The target is a DUF2188 domain-containing protein from Bacillaceae, or possibly one domain of it: MSRMIVTVKRGKKWANILDGNYRSSSTHLTQQDAIEVAKNRAQQKGYEHVIYRKDGTIREVNKYLPLTIQK

The starting binder is an antibody Fv: VH: EVQLVQSGAEVKKPGESLKISCKGSGYTFTDYYIGWVRQMPGKGLEWMGVIYAGDSDTRYSPSFQGQVTISADKSISTAYLQWSSLKASDTAMYYCAREHEESEDSDGYGDTDVWGKGTTVTVSS VL: QSVLTQPPSASGTPGQRVTISCSGSSSKIEYLSIYWYQQLPGTAPKLFIYRNDNRPSGVPDRFSGSKSGTSASLAISGLRSEDEADYYCAALDVATDIRVFGTGTKVTVL

A model of the two together, with the target as the first chain:
């Protein structure tokens, strides 16, 4: 059930990556833009959202219930 | 039907260059990552790096950054691992692998990994 | 490069259950997906477990994976002589965008 989506720096951009994949699901110029997109996806799917700092440490971890459960 | 065919065994001397190949067939080569894995005699697996065949996006392990070059020629569905100057410590088995694919919609059960049979590289004086 | 540490060996008799641990040097493994590979002698590795506890088609259900906190485990129930192999855990280190293999465990069937 709890898959993860990860927000992490990739070169000069920020990427959202579904766990287990190398390929980004989306890329953004700022961490904030990346976080907003990944948060919406995680809320929709009930993913865990792991946000990294540019130095590779974990900034925060958010757990979401799927929309069907939230209603 | 999905196969990765690696080039034959190599016996080289220190200081020589080498380029080994990994040819994919039975799938759309440009849709997958190809990874390279070293296994020194009697030792474990070491991930060296990966290339996305579609756009040549290439990622290296820090241990191998600057030590090898990973490349691909999508017109012939082939990935390469290359040294400009071999060392005796490069003696190893080298595998290429098409990385497994995970899907959001199919319960994450995408295409499984596919490995070549390996290329033995021996570097000695 | 991050290190995933495994015991160097494990053994059992046919029918027994063998477990292999995989641990990282930090809490990062808690937020990483763990993969397990079998390498039979003289052959290329093969994916046996993906995303902590899932089996690809064709892998026997006596192989199972789990993860708790900072440690992951591969369990082989009903051990058979054909299970004698080297086993490696692995993860994709999302901070560096590279895959990391564990140190490997040789499983011997007695």
């Amino acid at each position: 059930m709890s898959r993860m989506i990860v927000t992490v720096k990739r070169g000069k951009k920020w990427a959202n990556i579904l766990d287990g994949n190398y390929r980004s699901s989306s890329t953004h110029l700022t961490q904030q833009d990346a976080i907003e997109v990944a948060k919406n996806r995680a809320q929709q799917k009930g993913y865990e959202h792991v946000i990294y700092r540019k130095d590779g440490t974990i900034r925060e971890v958010n757990k979401y219930l799927p929309l069907t459960i939230q209603k | 039907e999905v196969q990765l065919v690696q080039s034959g065994a190599e016996v080289k001397k220190p200081g020589e260059s080498l380029k080994i190949s990994c040819k994919g067939s039975g799938y759309t080569f440009t849709d997958y990552y190809i990874g390279w894995v070293r296994q020194m005699p009697g030792k474990g697996l070491e991930w060296m790096g990966v290339i996305y065949a579609g756009d040549s996006d290439t990622r290296y392990s820090p241990s191998f950054q600057g030590q090898v070059t990973i490349s691909a020629d999508k017109s012939i569905s082939t990935a390469y691992l290359q040294w400009s100057s071999l060392k005796a410590s490069d003696t190893a088995m080298y595998y290429c692998a098409r990385e497994h694919e995970e899907s959001e919609d199919s319960d994450g059960y995408g295409d499984t990994d596919v490995w070549g049979k390996g290329t033995t590289v021996t570097v000695s004086s | 490069q991050s290190v995933l540490t495994q015991p160097p060996s494990a053994s059992g008799t046919p029918g027994q259950r063998v477990t292999i641990s995989c641990s990282g040097s930090s809490s990062k493994i808690e937020y990483l997906s763990i993969y397990w590979y079998q390498q039979l002698p003289g052959t290329a590795p093969k994916l046996f477990i993906y995303r902590n506890d899932n089996r690809p088609s064709g892998v026997p259900d006596r192989f199972s994976g789990s993860k708790s906190g900072t440690s992951a485990s591969l369990a082989i129930s009903g051990l058979r002589s054909e299970d004698e192999a080297d086993y490696y855990c692995a993860a994709l280190d999302v901070a560096t965008d590279i895959r990391v293999f564990g140190t490997g465990t040789k499983v011997t069937v007695l």

Heavy- and light-chain residues carry the prefixes H: and L: and are numbered sequentially along each chain; unprefixed residues belong to the target. The site includes a loop running from Asp19 to Arg23, the amino terminus around Arg3, helix residues near Arg41, and a largely hydrophobic strand surface with Arg10 alongside. All structures here are computed, and every verdict on binding is a prediction from a modeled interface, not a measurement. The starting design is the first lead.

Trial 1 makes L:Y31F in CDR-L1, where the tyrosine rests against Val50, Ile58 and Val61. With this mutation, the binder is expected to bind about as tightly. Phenylalanine covers the same patch, suggesting that the hydroxyl adds little. The lead is unchanged.

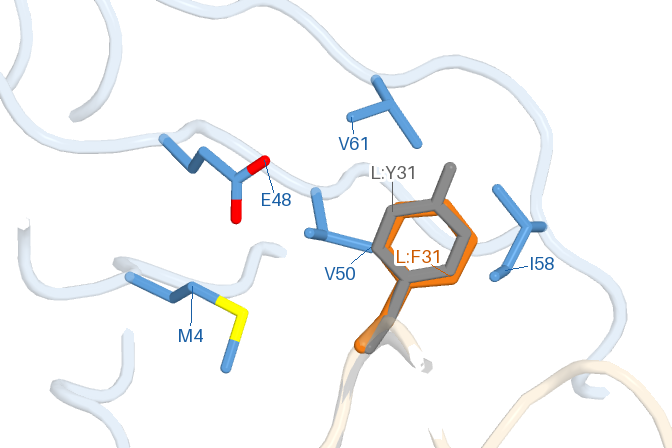
L:Y31F beside Val50, Ile58 and Val61, with the old side chain gray, the new one orange and target residues blue. Only one of the repeated predictions is pictured each time, with dashes for its possible hydrogen bonds; a bond that most other predictions lack is treated as absent in the text.

Trial 2 combines L:Y31Q+L:D97S, replacing the same tyrosine and a CDR-L3 aspartate that forms a salt bridge with Arg10. Relative to the current lead, the pair leaves the predicted association much the same, and is not kept. Glutamine retains only Ile58, serine hydrogen-bonds to Arg10, and L:Val94 picks up Ile17. These new contacts may offset the losses, or the original ones may be worth little.

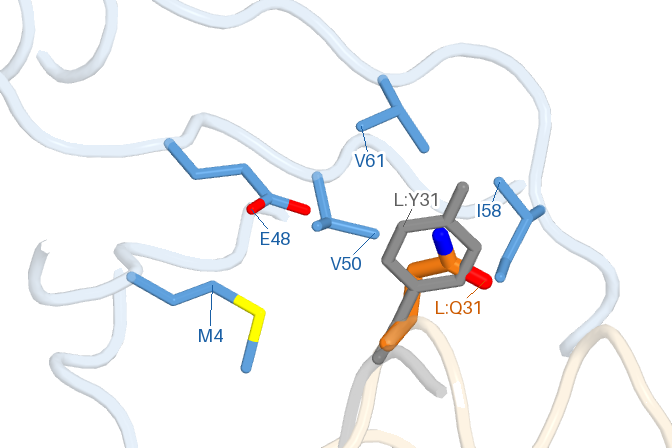
L:Y31Q near Val50, Ile58 and Val61.

Trial 3 makes H:S103Y+H:G108Y in CDR-H3. The serine binds Arg3 through its backbone, while the glycine has no lasting contact. The pair leaves predicted affinity about as it is, and the lead stands. H:Tyr103 keeps the backbone hydrogen bond and H:Arg59 meets Tyr22, but neither new ring finds a partner, which probably explains the indifference.

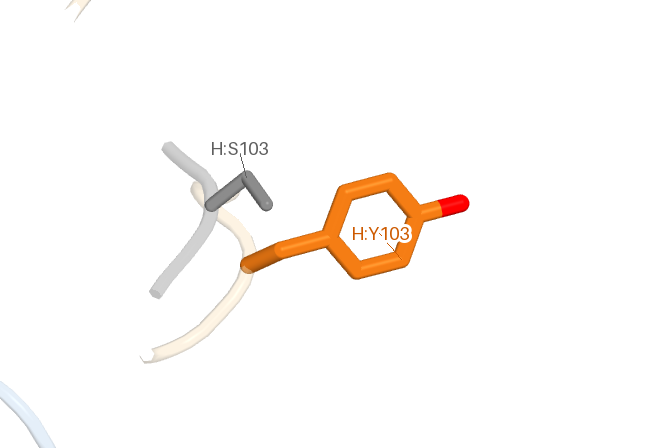
H:S103Y, with no target residue close enough to be drawn.

Trial 4 is L:A95H, at a CDR-L3 alanine lying against Tyr52. The predicted outcome is no real change in affinity. Histidine touches Gly56 as well as Tyr52, so there seems to be room here but little reward for filling it. Alanine stays.

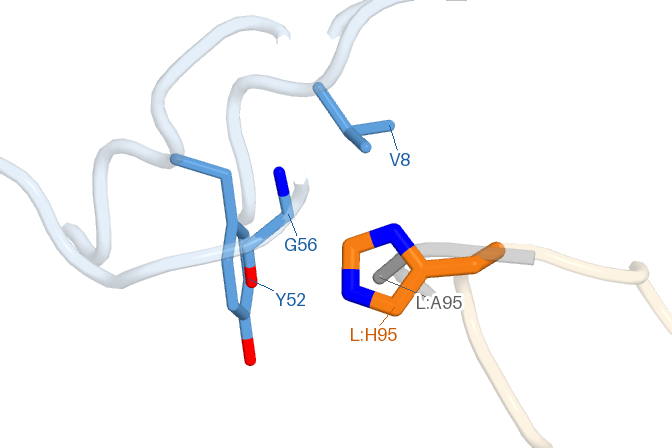
L:A95H near Val8, Tyr52 and Gly56.

Trial 5 makes H:Y52D+H:S103P. The CDR-H2 tyrosine leans on Arg23, and the serine makes its backbone bond to Arg3. The predicted effect on binding is an improvement, and this design becomes the current lead. Aspartate forms a salt bridge with Arg23, while proline preserves the bond to Arg3. The H:Asp31 backbone now engages Arg23 and H:Glu102 engages Arg3, although L:Val94 lets go of Val6 and Arg10, and a hydrogen bond from L:Arg99 to Tyr22 is lost. Charge pairing may help, as may a stiffer CDR-H3, but their shares cannot be separated.

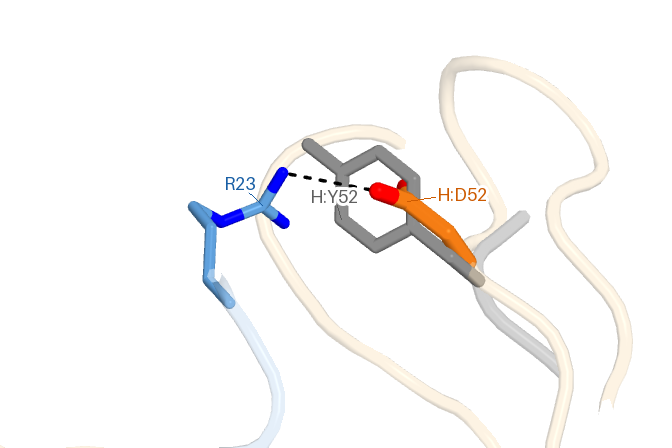
H:Y52D beside Arg23.

Trial 6 tries H:D52Y+L:V94D, replacing the aspartate paired with Arg23 and a CDR-L3 valine that now touches Tyr52. If these mutations are made, binding is likely to be far poorer, so both are dropped. The model cannot place this variant reliably, leaving no new contacts to read. Since the starting design accommodates H:Tyr52, suspicion falls on putting a charge against the hydrophobic strands, though the lost salt bridge may also matter.

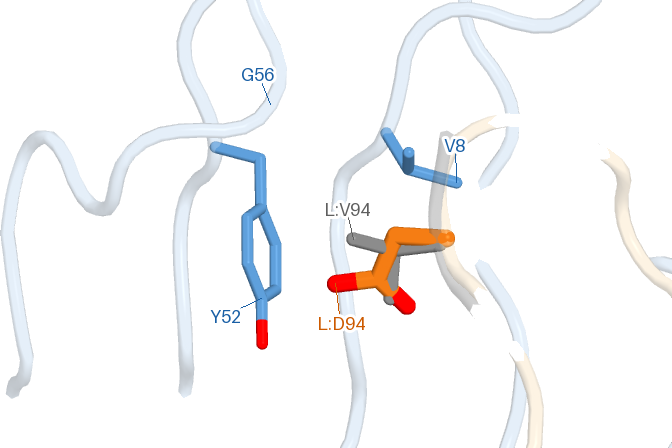
L:V94D laid onto the earlier design's pose, near Val8, Tyr52 and Gly56.

Trial 7 makes H:A53L, at a CDR-H2 position with no persistent target contact. With this mutation, the binder is expected to bind less tightly, and alanine is retained. Leucine also stays clear of the target, so the contacts do not explain the loss.

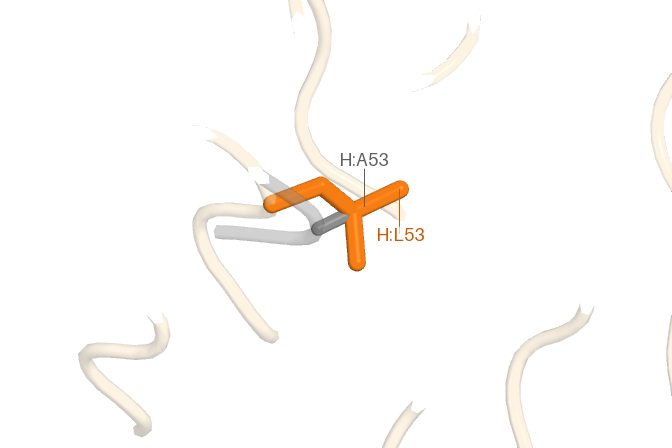
H:A53L, with no target residue near enough to be drawn.

Trial 8 combines H:Y33E+L:R99M. The CDR-H1 tyrosine lies against Tyr22 and Arg23; the CDR-L3 arginine touches Tyr22 and forms hydrogen bonds with it and with the Gly20 backbone. Relative to the current lead, the pair greatly weakens the predicted association and is discarded. Glutamate only grazes Tyr22 and Arg23, methionine keeps the contact but not the hydrogen bonds, and H:Val50 loses Tyr22. The likely cause is a broken enclosure around Tyr22, for which a negative charge near Arg23 does not compensate.

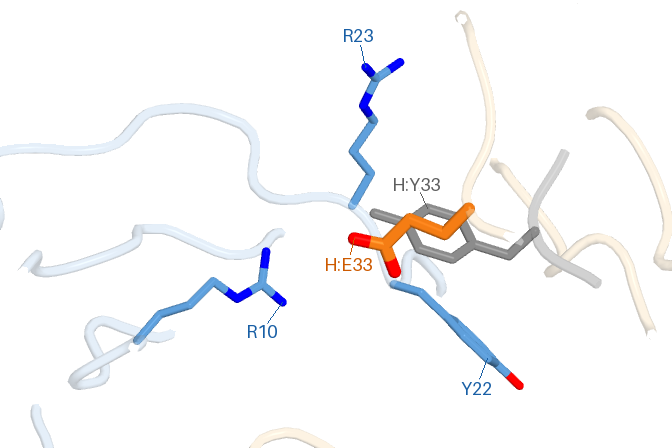
H:Y33E near Arg10, Tyr22 and Arg23.

Trial 9 is L:N52W, at a CDR-L2 asparagine that just brushes Met1. It weakens predicted affinity and is not adopted. Tryptophan finds no stable partner. L:Arg51 gains Gly20, but H:Glu99 loses its contact with Tyr22 and L:Arg99 its backbone bond there, so the bulky ring may disturb the fit indirectly.

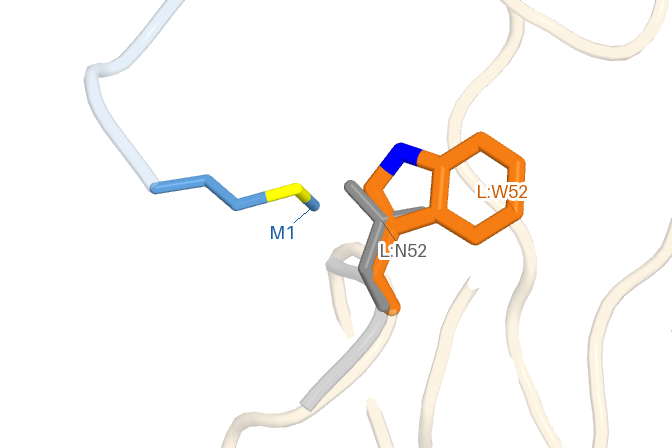
L:N52W near Met1.

Trial 10 makes H:E101A. This CDR-H3 glutamate lies against Asn21 and hydrogen-bonds to the backbone of Tyr22 and Arg23. The predicted outcome is a loss of affinity, and the lead stands. Alanine scarcely reaches Asn21, and L:Arg99 also loses its hydrogen bonds to the loop; renewed contacts from L:Val94 and L:Ala95 do not make up the difference. A carboxylate accepting bonds from backbone amides appears to anchor this loop.

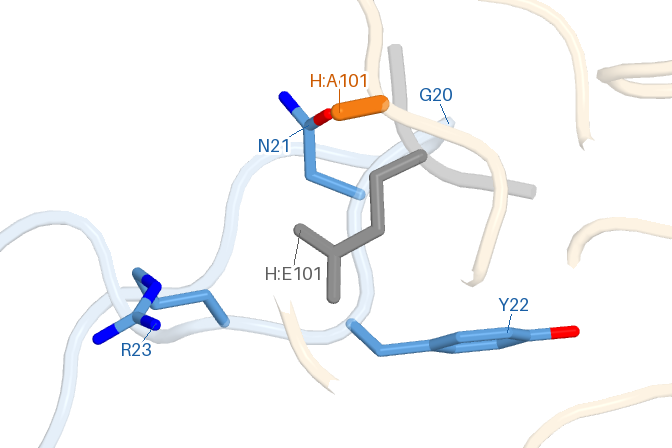
H:E101A beside Gly20, Asn21, Tyr22 and Arg23.

Trial 11 makes H:E104W+L:L92S. The CDR-H3 glutamate forms a salt bridge with Arg41, hydrogen-bonds to Tyr47 and touches Leu18 and Lys45; the CDR-L3 leucine adjoins Tyr22. The predicted effect on binding is a reduction, so neither is kept. Tryptophan spreads over Ile5, Leu18, Ser25 and Arg41 without the polar bonds, serine loses the target, and a backbone bond to Arg3 passes from H:Glu102 to H:Ser106. Either the missing charge or the thinner wall around Tyr22 could be responsible.

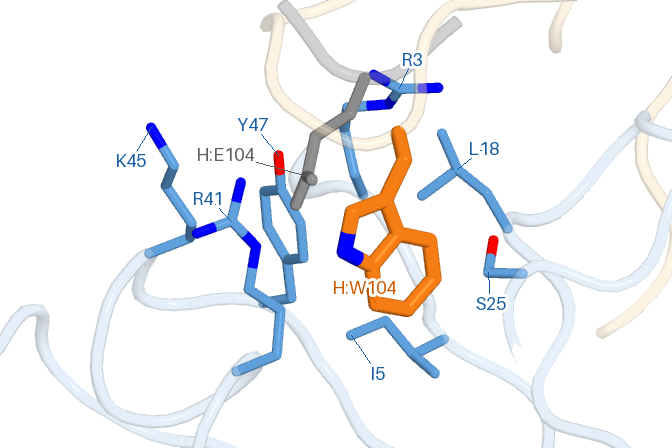
H:E104W among Leu18, Ser25, Arg41, Lys45 and Tyr47.

Trial 12 is H:E101D, shortening the glutamate that touches Asn21 and binds the backbone of Tyr22 and Arg23. If this mutation is made, binding is likely to be better, and the variant becomes the current lead. Aspartate keeps those interactions and adds close contact with Tyr22. New hydrogen bonds link H:Tyr33 to Arg23, H:Glu99 to Tyr22 and L:Asp53 to Met1, while a few contacts lapse, including that of L:Val94 with Tyr52. The shorter side chain plausibly lets the loop settle closer.

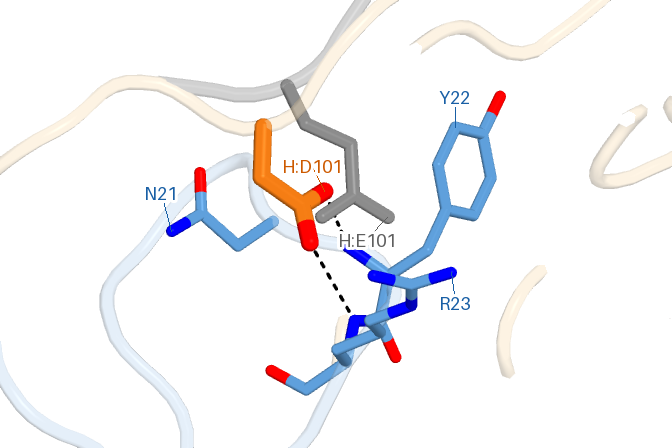
H:E101D beside Asn21, Tyr22 and Arg23.

Trial 13 makes H:E102L in CDR-H3. The glutamate lies along Arg3, forms a salt bridge with it, and binds Arg3 and Asn21 through its backbone. With leucine, the binder is expected to bind less tightly, so glutamate stays. Only the salt bridge disappears, which points to the charge itself as the useful feature.

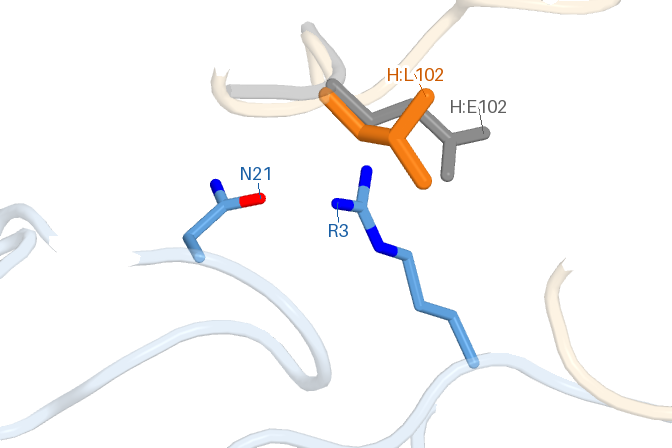
H:E102L near Arg3 and Asn21.

Trial 14 combines H:D52S+L:V94I. The aspartate pairs with Arg23; the valine in this lead touches Val6 and Ile17, and its backbone binds Arg10. Relative to the current lead, the pair strengthens the predicted association, and both mutations are carried forward. Isoleucine keeps the backbone bond and spans Val6, Val8 and Tyr52, while L:Ser33 gains a backbone bond to Asp19. Serine hardly reaches Arg23, and H:Tyr33 loses its hydrogen bond there. Fuller hydrophobic contact is a plausible but unisolated cause, and the salt bridge from H:Asp52 seems dispensable in this setting.

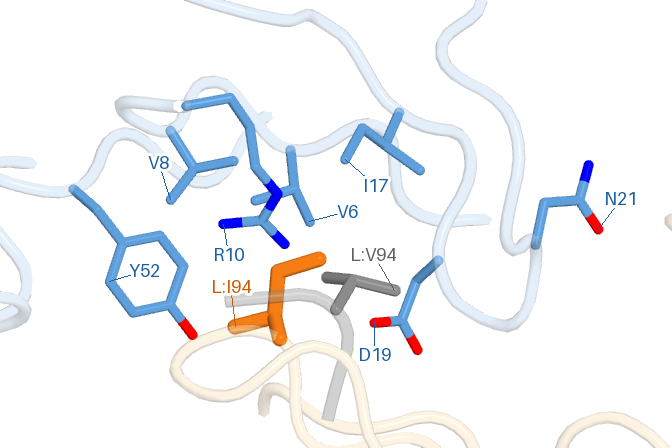
L:V94I near Val6, Val8, Arg10, Ile17 and Tyr52.

Trial 15 makes L:N52K+L:D53F in CDR-L2, where the asparagine now contacts Met1 and the aspartate hydrogen-bonds to its backbone. The pair sharply weakens predicted affinity and is set aside. Lysine binds the Met1 backbone and stretches along Ser2 and Arg3, and phenylalanine touches Met1. However, the salt bridge from H:Glu102 to Arg3 breaks, L:Ser33 loses its backbone bond to Asp19, and L:Lys67 leaves Met1. Adding a positive charge and removing a negative one near Arg3 probably costs more than the extra contact returns.

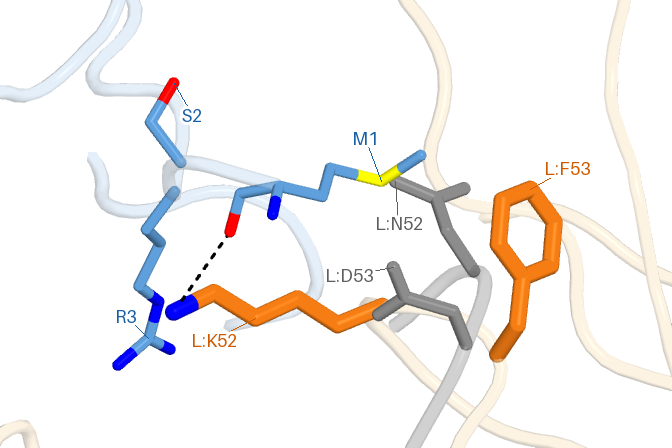
L:N52K+L:D53F beside Met1, Ser2 and Arg3.

Trial 16 makes H:Y33F+H:P103N. The tyrosine adjoins Tyr22, and the proline backbone binds Arg3. The predicted outcome is a loss of affinity, leaving the lead in place. Phenylalanine touches Tyr22 and Arg23, and H:Ser52 gains a hydrogen bond to Arg23. Asparagine, though, has only a glancing contact with Arg3, H:Glu102 loses its backbone bond and close fit there, and the L:Ser33 backbone releases Asp19. A looser CDR-H3 is a reasonable inference, although the missing hydroxyl may contribute.

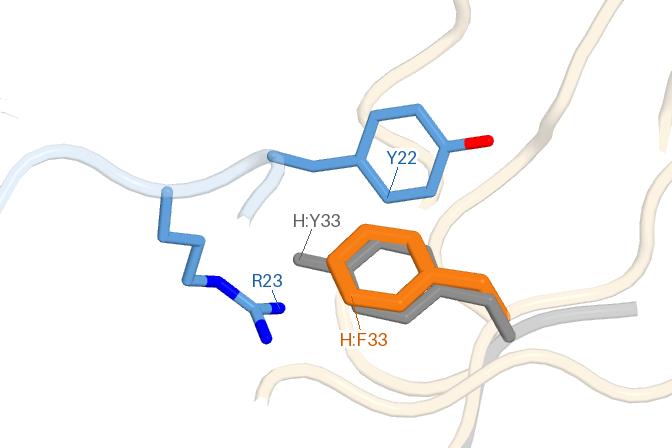
H:Y33F beside Tyr22 and Arg23.

Trial 17 is H:D101E, at the aspartate that touches Asn21 and Tyr22 and binds the backbone of Tyr22 and Arg23. The predicted effect on binding is a large reduction, and aspartate is retained. Glutamate keeps Asn21 and the bond to Tyr22, but loses the close fit against Tyr22 and the bond to Arg23, with smaller shifts at H:Tyr33 and L:Ser33. With the charge unchanged, this supports the idea that side-chain length matters here.

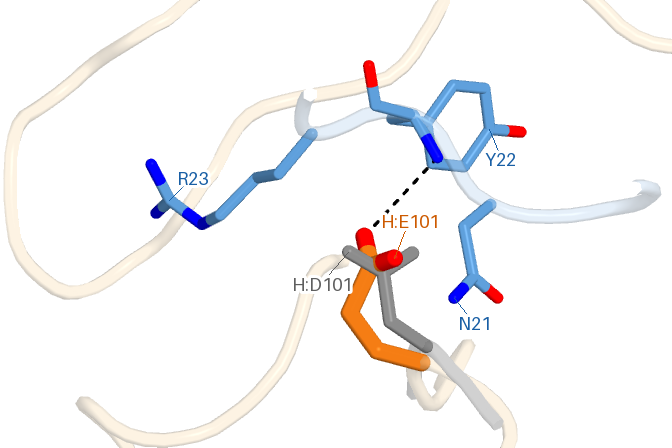
H:D101E beside Asn21, Tyr22 and Arg23.

The best design overall is that of trial 14, carrying H:Y52S+H:E101D+H:S103P+L:V94I. Its interface is modeled with confidence, and it is predicted to bind far better than the starting design: VH: EVQLVQSGAEVKKPGESLKISCKGSGYTFTDYYIGWVRQMPGKGLEWMGVISAGDSDTRYSPSFQGQVTISADKSISTAYLQWSSLKASDTAMYYCAREHDEPEDSDGYGDTDVWGKGTTVTVSS VL: QSVLTQPPSASGTPGQRVTISCSGSSSKIEYLSIYWYQQLPGTAPKLFIYRNDNRPSGVPDRFSGSKSGTSASLAISGLRSEDEADYYCAALDIATDIRVFGTGTKVTVL

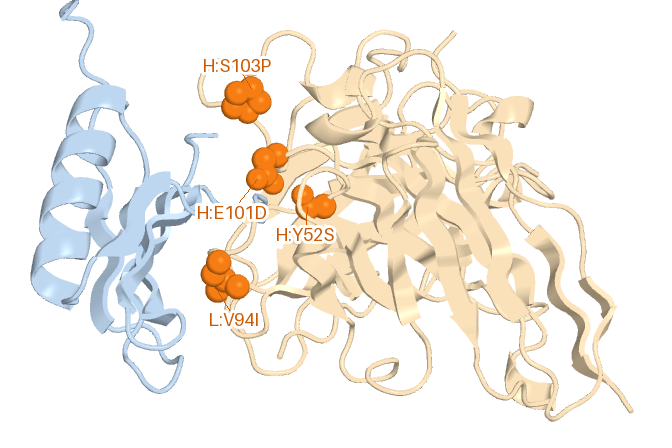
The final complex, with the target pale blue, the binder pale orange and side chains that differ from the start as orange spheres.

The predictions favor a binder that encloses Tyr22, using H:Tyr33, H:Val50, H:Arg59, H:Glu99, L:Leu92 and L:Arg99, and grips the backbone of that loop with a short carboxylate at H:101. Aspartate there outperforms glutamate in both directions of exchange, and alanine falls below glutamate.

They also favor acidic partners for the surrounding arginines, most clearly H:Glu102 for Arg3. H:Glu104 pairs with Arg41, H:Asp55 with Arg23 and L:Asp97 with Arg10, though not every salt bridge seems necessary. Proline at H:103 and a branched hydrophobic residue at L:94 suit the site, with the caveat that each arrives alongside another mutation. L:31 and L:95 tolerate the substitutions tried without predicted gain. The changes to avoid are those that strip side chains from around Tyr22, make the surroundings of Arg3 more positive, add bulk at H:53 or L:52, or, probably, place a charge at L:94 against the hydrophobic strands.